Antibody edits against a bacterial lipoyl-binding domain-containing protein

Target (residues written without a prefix): MRVEVKLPDLGEDAPNEATVSFFYVEKGSKIKEGDDLVEMVTDKASFNVPAPATGTISEILAKEEDIIAVGETLAIIETEG

Starting antibody Fv (heavy chain H: and light chain L:, each numbered sequentially): VH: DVQLQESGPGLVKPSQSLSLTCTVTGYSIADGGLWNWIRQFPGNKLEWMGYITFNGKTTYNPSLKSRISITRDTSKNQFFLQLNSVTTEDTATYYCAISKQNKGYWGQGTLVTVSA VL: DIVLTQSPTIMSVSPGEKVTLTCSASSSVRRATMYWYQQKPGSSPKVWIYSTSNLMSGVPARFSGSGSGTSYSLTISSMEAEDAASYFCLQRGGFSWTFGGGTKLELK

The two are predicted to dock like this:
Amino acid sequence: MRVEVKLPDLGEDAPNEATVSFFYVEKGSKIKEGDDLVEMVTDKASFNVPAPATGTISEILAKEEDIIAVGETLAIIETEG
Amino acid sequence: DVQLQESGPGLVKPSQSLSLTCTVTGYSIADGGLWNWIRQFPGNKLEWMGYITFNGKTTYNPSLKSRISITRDTSKNQFFLQLNSVTTEDTATYYCAISKQNKGYWGQGTLVTVSA
Amino acid sequence: DIVLTQSPTIMSVSPGEKVTLTCSASSSVRRATMYWYQQKPGSSPKVWIYSTSNLMSGVPARFSGSGSGTSYSLTISSMEAEDAASYFCLQRGGFSWTFGGGTKLELK
């Protein structure tokens, strides 16, 4: 099953886009739900985006220094489906 | 790829409201991203006016905050600009645009002239 | 809000000369959020350089970008006729986007 890792809403009074700092994972990485996948940076803070599911990273769709808007997809996880 | 097309009246009288539609194809405005209005004045100066997010949250240029409204209709895959109380200083080419993975996808622009 | 200042408004450059376009910010801007747009007459602006120094696909290698803090630049190592255009800096930090006033680059 294909699961998209999206930049989540960053909260009230937070910016609506963030910059990719780096990925902790690459294509083919095995991960568990809750694992940190990518560090993101805004003018206010840095934070990690966690894996929404357990599986294997099938695609990385962004790279270091990319600006990603909330709701845009950062990676794809293939789960047992 | 994503295509954006502006539409609306090219002439608006002072003190009235400017209303424009951006029709989007190739990507759903409800699926992600920031959906922008940007204008370019005579003399080439660019001004970001604001955006609406994929989940309906708006952010506006503070200089326009009292007069601007950006809305959307996800069933038609469109988003809209309303600028109230216009003056001749609002004469510009209006663009709708999205930034996606650092690429800028812009409409062709539509000239709106504010004149009595 | 951050103000981006580009000077001069018009710059005339001979073929083959080095061009440096500057963008000054009223307060510090993160390198990742600083962009350059190119616009030719009759066309909408398009991203030319993103995140200070990364060339968009199709941008000639003679272009480069640099800077940090409040001072940023776009450089063309050797001016070509096709480089004549208007260039705008943009910052995308925080809650809003801010464009510089632009520099029109002309071939002398």

All structures and effects described here come from computational predictions of the binding interface, not from measurements.

1. What happens to binding with L:glycine 93 to lysine and L:tryptophan 97 to asparagine? L:Gly93 only grazes target Asp43, while L:Trp97 hydrogen-bonds to Glu17. Predicted binding goes down, and the starting antibody remains the working design. The mutant has no reliable modelled pose. The shorter asparagine may fail to reach Glu17, or lysine may crowd the loop.

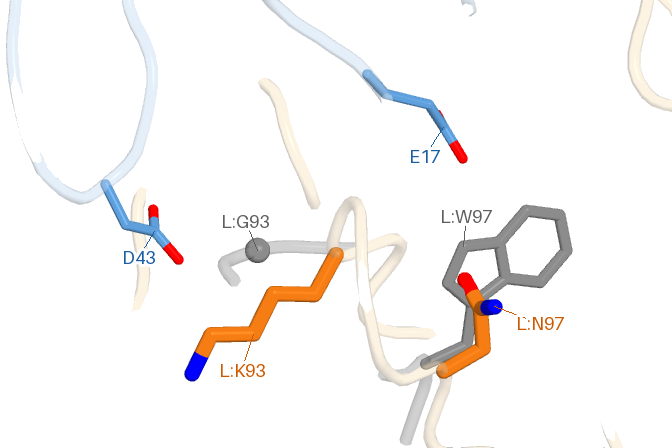
L:Glycine 93 to lysine and L:tryptophan 97 to asparagine near Glu17 and Asp43, with old side chains gray, new ones orange and target residues blue. Throughout, dashed lines are the polar contacts of just the one model drawn; some don't hold up in repeat predictions, and the text doesn't count them.

2. Suppose we introduce H:leucine 34 to tyrosine and L:arginine 30 to lysine. How does binding respond? H:Leu34 rests against target Asn16, Glu17 and Ala69; L:Arg30 hydrogen-bonds to Thr19, lies against Thr42 and forms a salt bridge with Asp43. Predicted binding decreases sharply, and both edits are dropped. The pose is uncertain. Lysine keeps the charge but lacks arginine's broad hydrogen-bonding group, and tyrosine's hydroxyl may fit poorly, so either could be responsible.

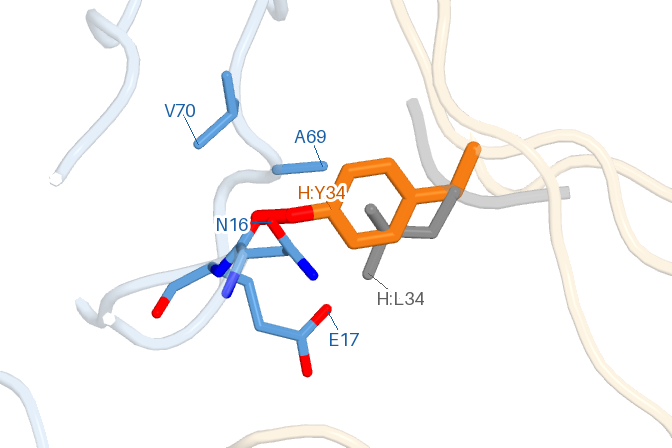
H:Leucine 34 to tyrosine near target Asn16, Glu17, Ala69 and Val70.

3. Would L:tyrosine 50 to phenylalanine, L:glycine 94 to serine and L:phenylalanine 95 to methionine hurt binding? L:Tyr50 hydrogen-bonds to target Lys63, the L:Gly94 backbone bonds to Asp43, and L:Phe95 covers Asp13, Ala14, Pro15 and Lys44. Yes, they are predicted to hurt badly, and none is kept. No dependable pose emerges. Losing a hydrogen-bonding hydroxyl and a flat packing ring together may explain the drop.

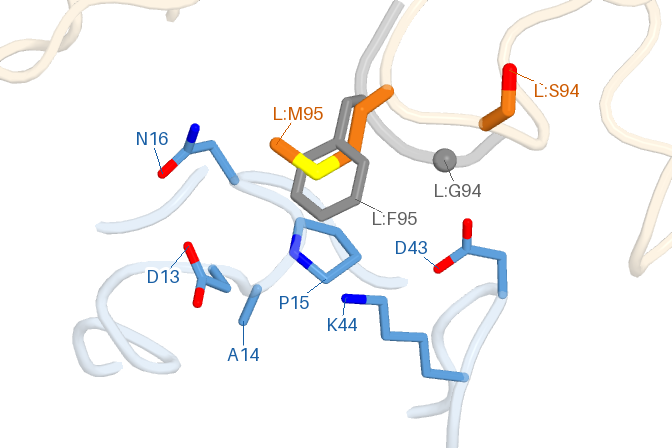
L:Phenylalanine 95 to methionine and L:glycine 94 to serine near target Asp13, Pro15, Asp43 and Lys44.

4. Do H:leucine 34 to phenylalanine and L:arginine 30 to leucine cost any binding? H:Leu34 sits against target Asn16, Glu17 and Ala69, while L:Arg30 engages Thr19, Thr42 and Asp43. Yes, much predicted binding is lost, so the working design stands. The mutant cannot be placed with confidence. Leucine cannot make arginine's hydrogen bond or salt bridge, a plausible cause, though the edits are not tested separately.

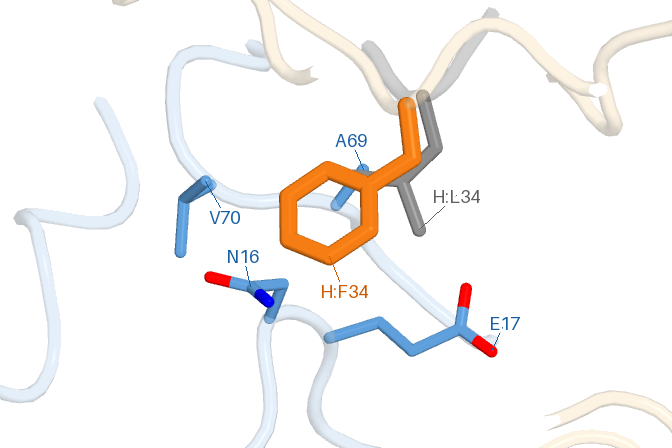
H:Leucine 34 to phenylalanine, overlaid on the earlier pose, near target Asn16, Glu17 and Ala69.

5. Do H:aspartate 31 to threonine and H:phenylalanine 54 to lysine make a stronger binder, a weaker one or no change? The H:Asp31 backbone hydrogen-bonds to target Lys6, and H:Phe54 lies over Val70 and Gly71. They make a far weaker predicted binder and are discarded. The pose is unresolved. A charged lysine probably suits this nonpolar patch poorly, and threonine also removes a negative charge near Lys6.

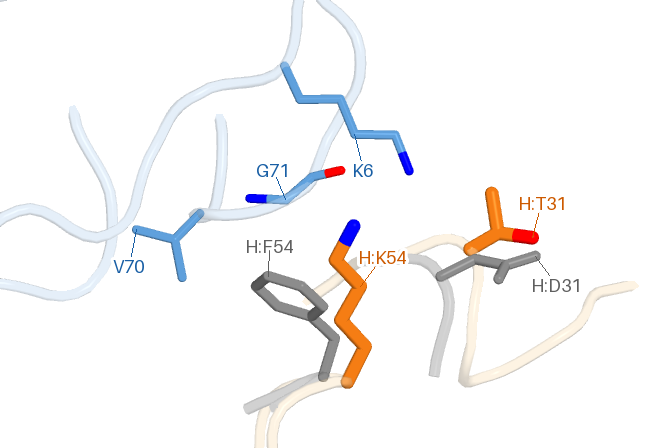
H:Phenylalanine 54 to lysine and H:aspartate 31 to threonine, overlaid on the earlier pose, near target Lys6, Val70 and Gly71.

6. Is the pairing of H:lysine 100 to arginine and H:glutamine 101 to arginine neutral for binding? H:Lys100 just brushes target Glu72, and H:Gln101 hydrogen-bonds to the Leu61 backbone. No, it is predicted to be beneficial, and this mutant becomes the working design. H:Arg101 keeps the Leu61 bond, adds one to the Thr73 backbone, lies along Ala62, Ile68 and Glu72, and forms salt bridges with Asp66 and Glu72. H:Arg100 makes no lasting contact here. Arginine's reach and charge seem well matched to this acidic patch, though the edits share the credit.

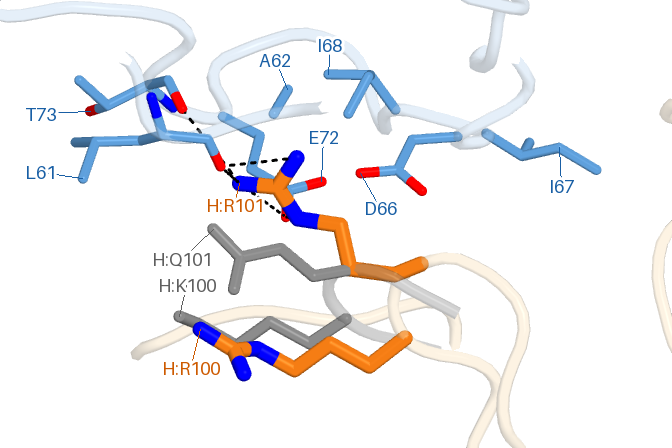
H:Glutamine 101 to arginine and H:lysine 100 to arginine near target Leu61, Asp66, Ile68 and Glu72.

7. What happens to binding with H:leucine 34 to phenylalanine, H:asparagine 55 to aspartate and L:glycine 94 to tyrosine? H:Leu34 now touches target Glu17 and Ala69, H:Asn55 skims Val70 and Gly71, and the L:Gly94 backbone bonds to Asp43. Predicted binding rises greatly, and all three edits join the working design. H:Phe34 extends its packing to Ile67 and Ile68, while H:Asp55 only skims Val70. L:Tyr94 spreads over Pro15, Glu17, Ala18, Thr42 and Asp43 and hydrogen-bonds to Thr19. Nearby, H:Tyr51 gains a bond to Glu17 and the H:Gly33 backbone one to Glu72, although some packing on Asn16 and Val41 is lost. The rings probably fill open space. Since H:Phe34 is accommodated here, suspicion in mutant 4 shifts toward losing L:Arg30.

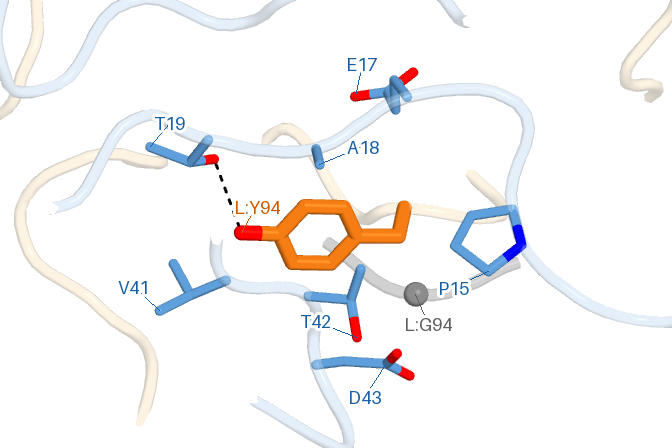
L:Glycine 94 to tyrosine near target Pro15, Glu17, Thr19, Thr42 and Asp43.

8. Suppose we introduce L:alanine 32 to isoleucine, where the alanine rests against target Glu65. How does binding respond? Predicted binding stays about the same, and the edit is not adopted. L:Ile32 still meets Glu65. H:Asn102 gains a hydrogen bond to the Ile67 backbone, while L:Tyr94 loses its bond to Thr19. Extra nonpolar bulk apparently offers little beside a glutamate.

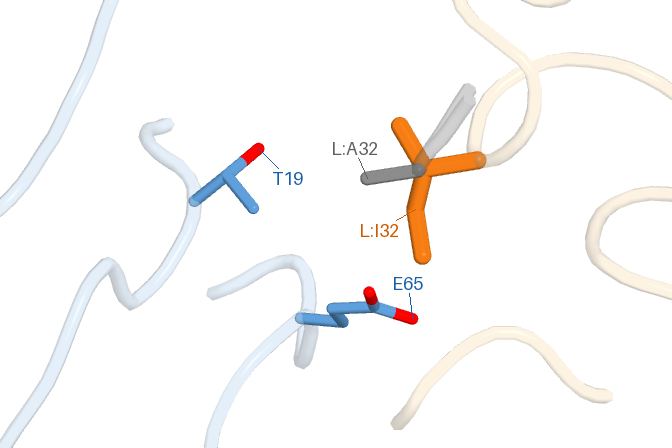
L:Alanine 32 to isoleucine near target Thr19 and Glu65.

9. Would H:glycine 33 to aspartate and H:tyrosine 51 to glutamate hurt binding? The H:Gly33 backbone hydrogen-bonds to target Glu72, and H:Tyr51 bonds to Glu17. Yes, they are predicted to hurt severely, and both are set aside. No trustworthy pose is found. Each edit puts a negative charge near a target glutamate, so repulsion is a likely cause.

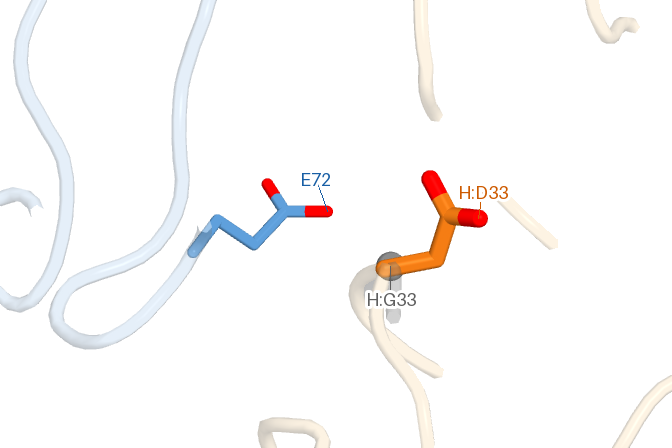
H:Glycine 33 to aspartate, overlaid on the earlier pose, near target Glu72.

10. Do H:arginine 100 to valine and H:arginine 101 to glutamine cost any binding? In the working design both arginines form salt bridges with target Glu72, and H:Arg101 also bonds to the Leu61 backbone and lies against Asp66 and Ile68. Yes, the predicted loss is large, so the arginines stay. H:Val100 has no stable contact, H:Gln101 merely grazes Leu61 and Asp66, and the bond from H:Gly33 to Glu72 disappears. Together with mutant 6, this suggests that the acidic patch rewards long, positively charged side chains.

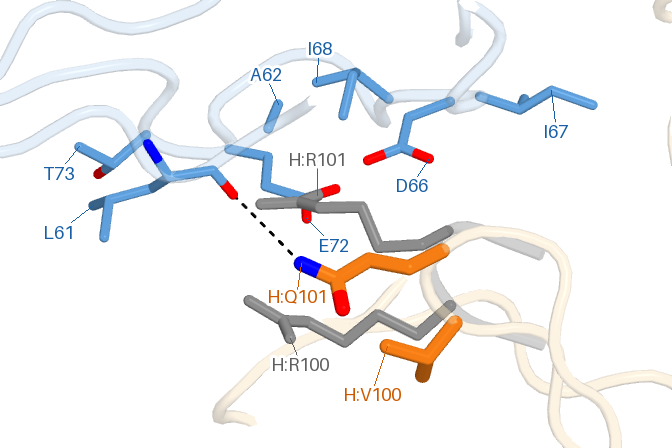
H:Arginine 101 to glutamine and H:arginine 100 to valine near target Leu61, Asp66, Ile68 and Glu72.

11. Do H:threonine 53 to arginine and L:serine 51 to asparagine make a stronger binder, a weaker one or no change? H:Thr53 lightly touches target Asn16 and Ala69, and L:Ser51 sits against Glu65. They make a much weaker predicted binder, and neither is retained. The placement is uncertain. Both edits enlarge small residues, so crowding is possible, and Asn16 and Ala69 offer arginine no countercharge.

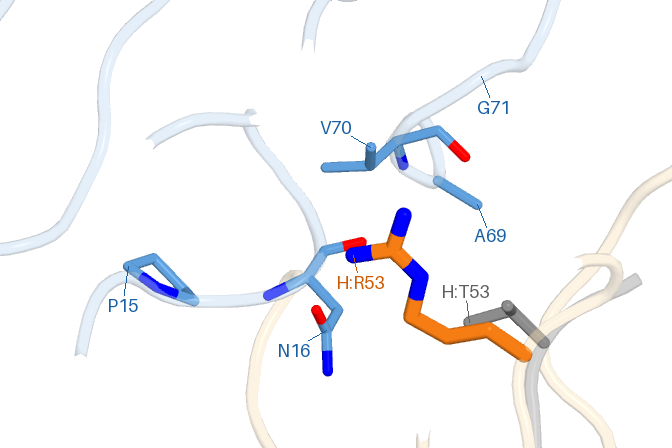
H:Threonine 53 to arginine, overlaid on the earlier pose, near target Asn16, Ala69 and Val70.

12. Is the combination of H:tyrosine 51 to arginine, H:phenylalanine 54 to leucine and L:phenylalanine 95 to tryptophan neutral? H:Tyr51 hydrogen-bonds to target Glu17, H:Phe54 covers Ala69, Gly71 and Glu72, and L:Phe95 rests on Ala14 and Pro15. No, it is predicted to be highly detrimental, and the working design is unchanged. There is no credible pose to inspect. Replacing or enlarging these rings may spoil the fit, which a positive charge near Glu17 does not appear to rescue.

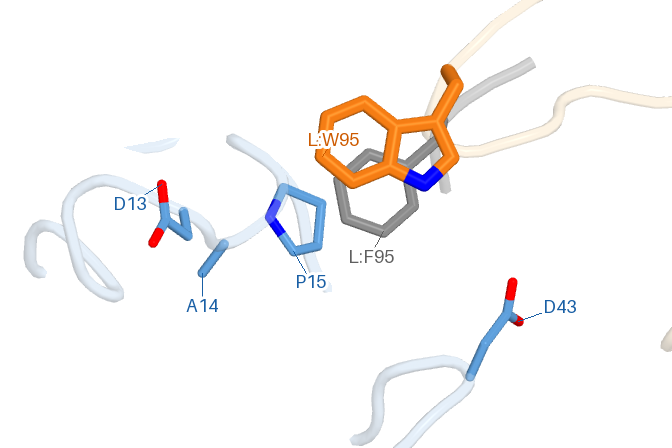
L:Phenylalanine 95 to tryptophan near target Asp13, Ala14, Pro15 and Asp43.

13. What happens to binding with L:alanine 32 to isoleucine, L:serine 51 to asparagine and L:glycine 93 to isoleucine? L:Ala32 and L:Ser51 both touch target Glu65, and L:Gly93 brushes Glu17. Predicted binding falls steeply, and the edits are dropped. L:Ile32 shifts to Thr19, L:Asn51 hydrogen-bonds to Glu65, L:Ile93 meets Asp43, and L:Phe95 loses Ala14. These contacts do not readily explain so large a fall. L:Ile32 alone is tolerated in mutant 8, which points to the other edits or to the combination.

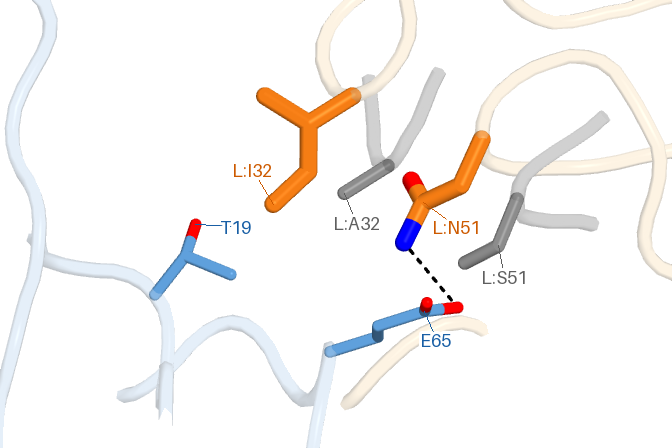
L:Alanine 32 to isoleucine and L:serine 51 to asparagine near target Thr19 and Glu65.

14. Suppose we introduce L:phenylalanine 95 to tyrosine, where the ring lies on target Ala14 and Pro15. How does binding respond? Predicted binding is essentially unchanged, so phenylalanine stays. L:Tyr95 preserves the packing and adds a hydrogen bond to the Asp13 backbone. That bond may only replace bonds to water, leaving the shared ring to do the work.

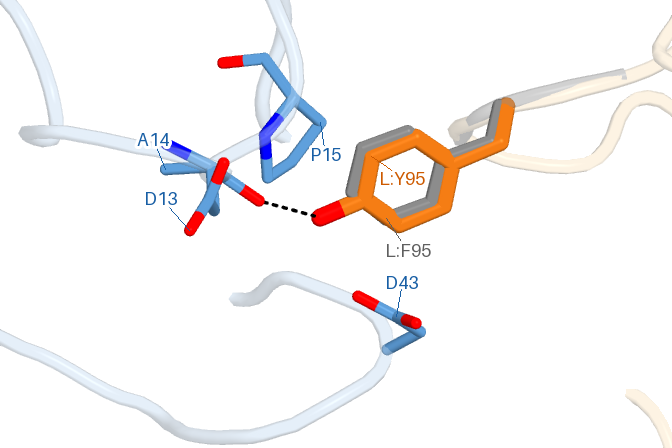
L:Phenylalanine 95 to tyrosine near target Asp13, Ala14, Pro15 and Asp43.

15. Would L:tyrosine 35 to alanine hurt binding, given that the tyrosine makes only glancing contact with target Ile67? No, it is predicted to help, and the edit enters the working design. L:Ala35 has no consistent target contact, but H:Asn102 now settles against Asp66 and hydrogen-bonds to the Ile67 backbone, while H:Lys57 loses a salt bridge with Asp9. The benefit seems indirect: removing the ring may let the neighbouring heavy-chain loop seat better.

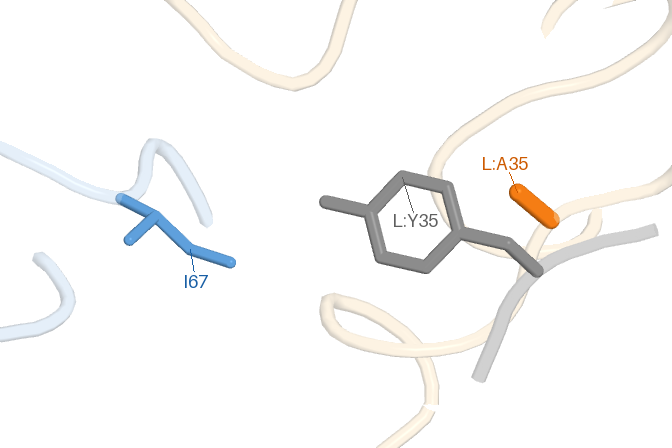
L:Tyrosine 35 to alanine near target Ile67.

16. Do L:alanine 32 to glycine and L:tyrosine 94 to threonine cost any binding? L:Ala32 touches target Glu65, while L:Tyr94 covers Pro15, Thr42 and Asp43 and hydrogen-bonds to the Val41 backbone. No, predicted binding roughly holds, but with no clear gain the edits are not kept. The L:Gly32 backbone bonds to Glu65. L:Thr94 touches Pro15, Glu17, Thr42 and Asp43, bonding to Asp43 through backbone and side chain, and L:Arg30 gains contact with Val41. These contacts may offset the lost ring.

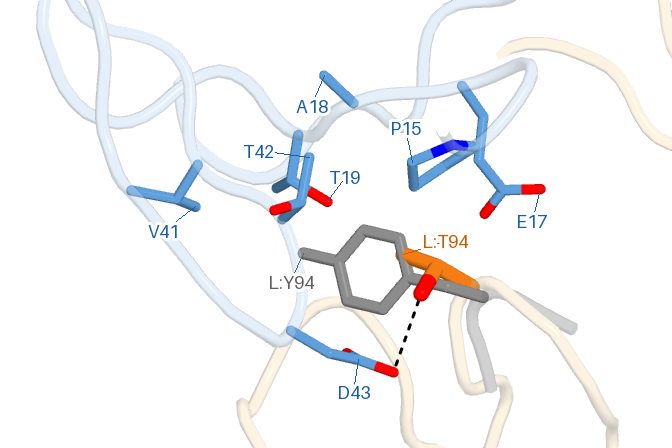
L:Tyrosine 94 to threonine near target Pro15, Glu17, Thr42 and Asp43.

The best design overall is mutant 15, which has a confidently modelled interface and is predicted to bind far better than the start. It carries H:Phe34, H:Asp55, H:Arg100, H:Arg101, L:Ala35 and L:Tyr94.

Final sequence: VH: DVQLQESGPGLVKPSQSLSLTCTVTGYSIADGGFWNWIRQFPGNKLEWMGYITFDGKTTYNPSLKSRISITRDTSKNQFFLQLNSVTTEDTATYYCAISRRNKGYWGQGTLVTVSA VL: DIVLTQSPTIMSVSPGEKVTLTCSASSSVRRATMAWYQQKPGSSPKVWIYSTSNLMSGVPARFSGSGSGTSYSLTISSMEAEDAASYFCLQRGYFSWTFGGGTKLELK

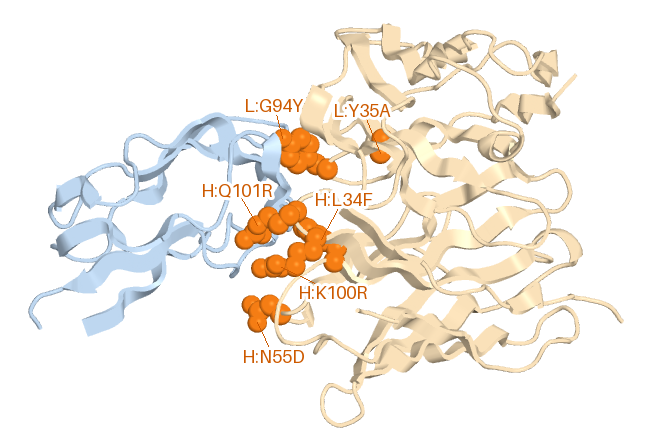
The whole final complex, with the target pale blue, the binder pale orange and side chains that differ from the start as orange spheres.

The predictions favor a binder that meets this target's acidic residues with positive charges and hydrogen-bond donors. H:Arg100 and H:Arg101 serve the Asp66 and Glu72 patch, L:Arg92 and H:Tyr51 hold Glu17, and L:Arg30 bonds to Thr19. H:Asn102 reaches the backbone of Glu65 and Ile67, apparently helped by a small residue at L:35.

They also favor rings on the less polar surfaces: H:Phe34 over Ile67 to Ala69, H:Phe54 by Ala69 and Gly71, and phenylalanine or tyrosine at L:95 on Ala14 and Pro15. Position L:94 suits a side chain that both packs and hydrogen-bonds near Thr42 and Asp43, either tyrosine or, alongside L:Gly32, threonine.

The changes to avoid, all inferred from combined edits, are adding acids near Glu17 or Glu72, removing the contacting arginines, replacing H:Tyr51, H:Phe54 or L:Trp97, and enlarging H:Thr53, L:Ser51 or L:Gly93.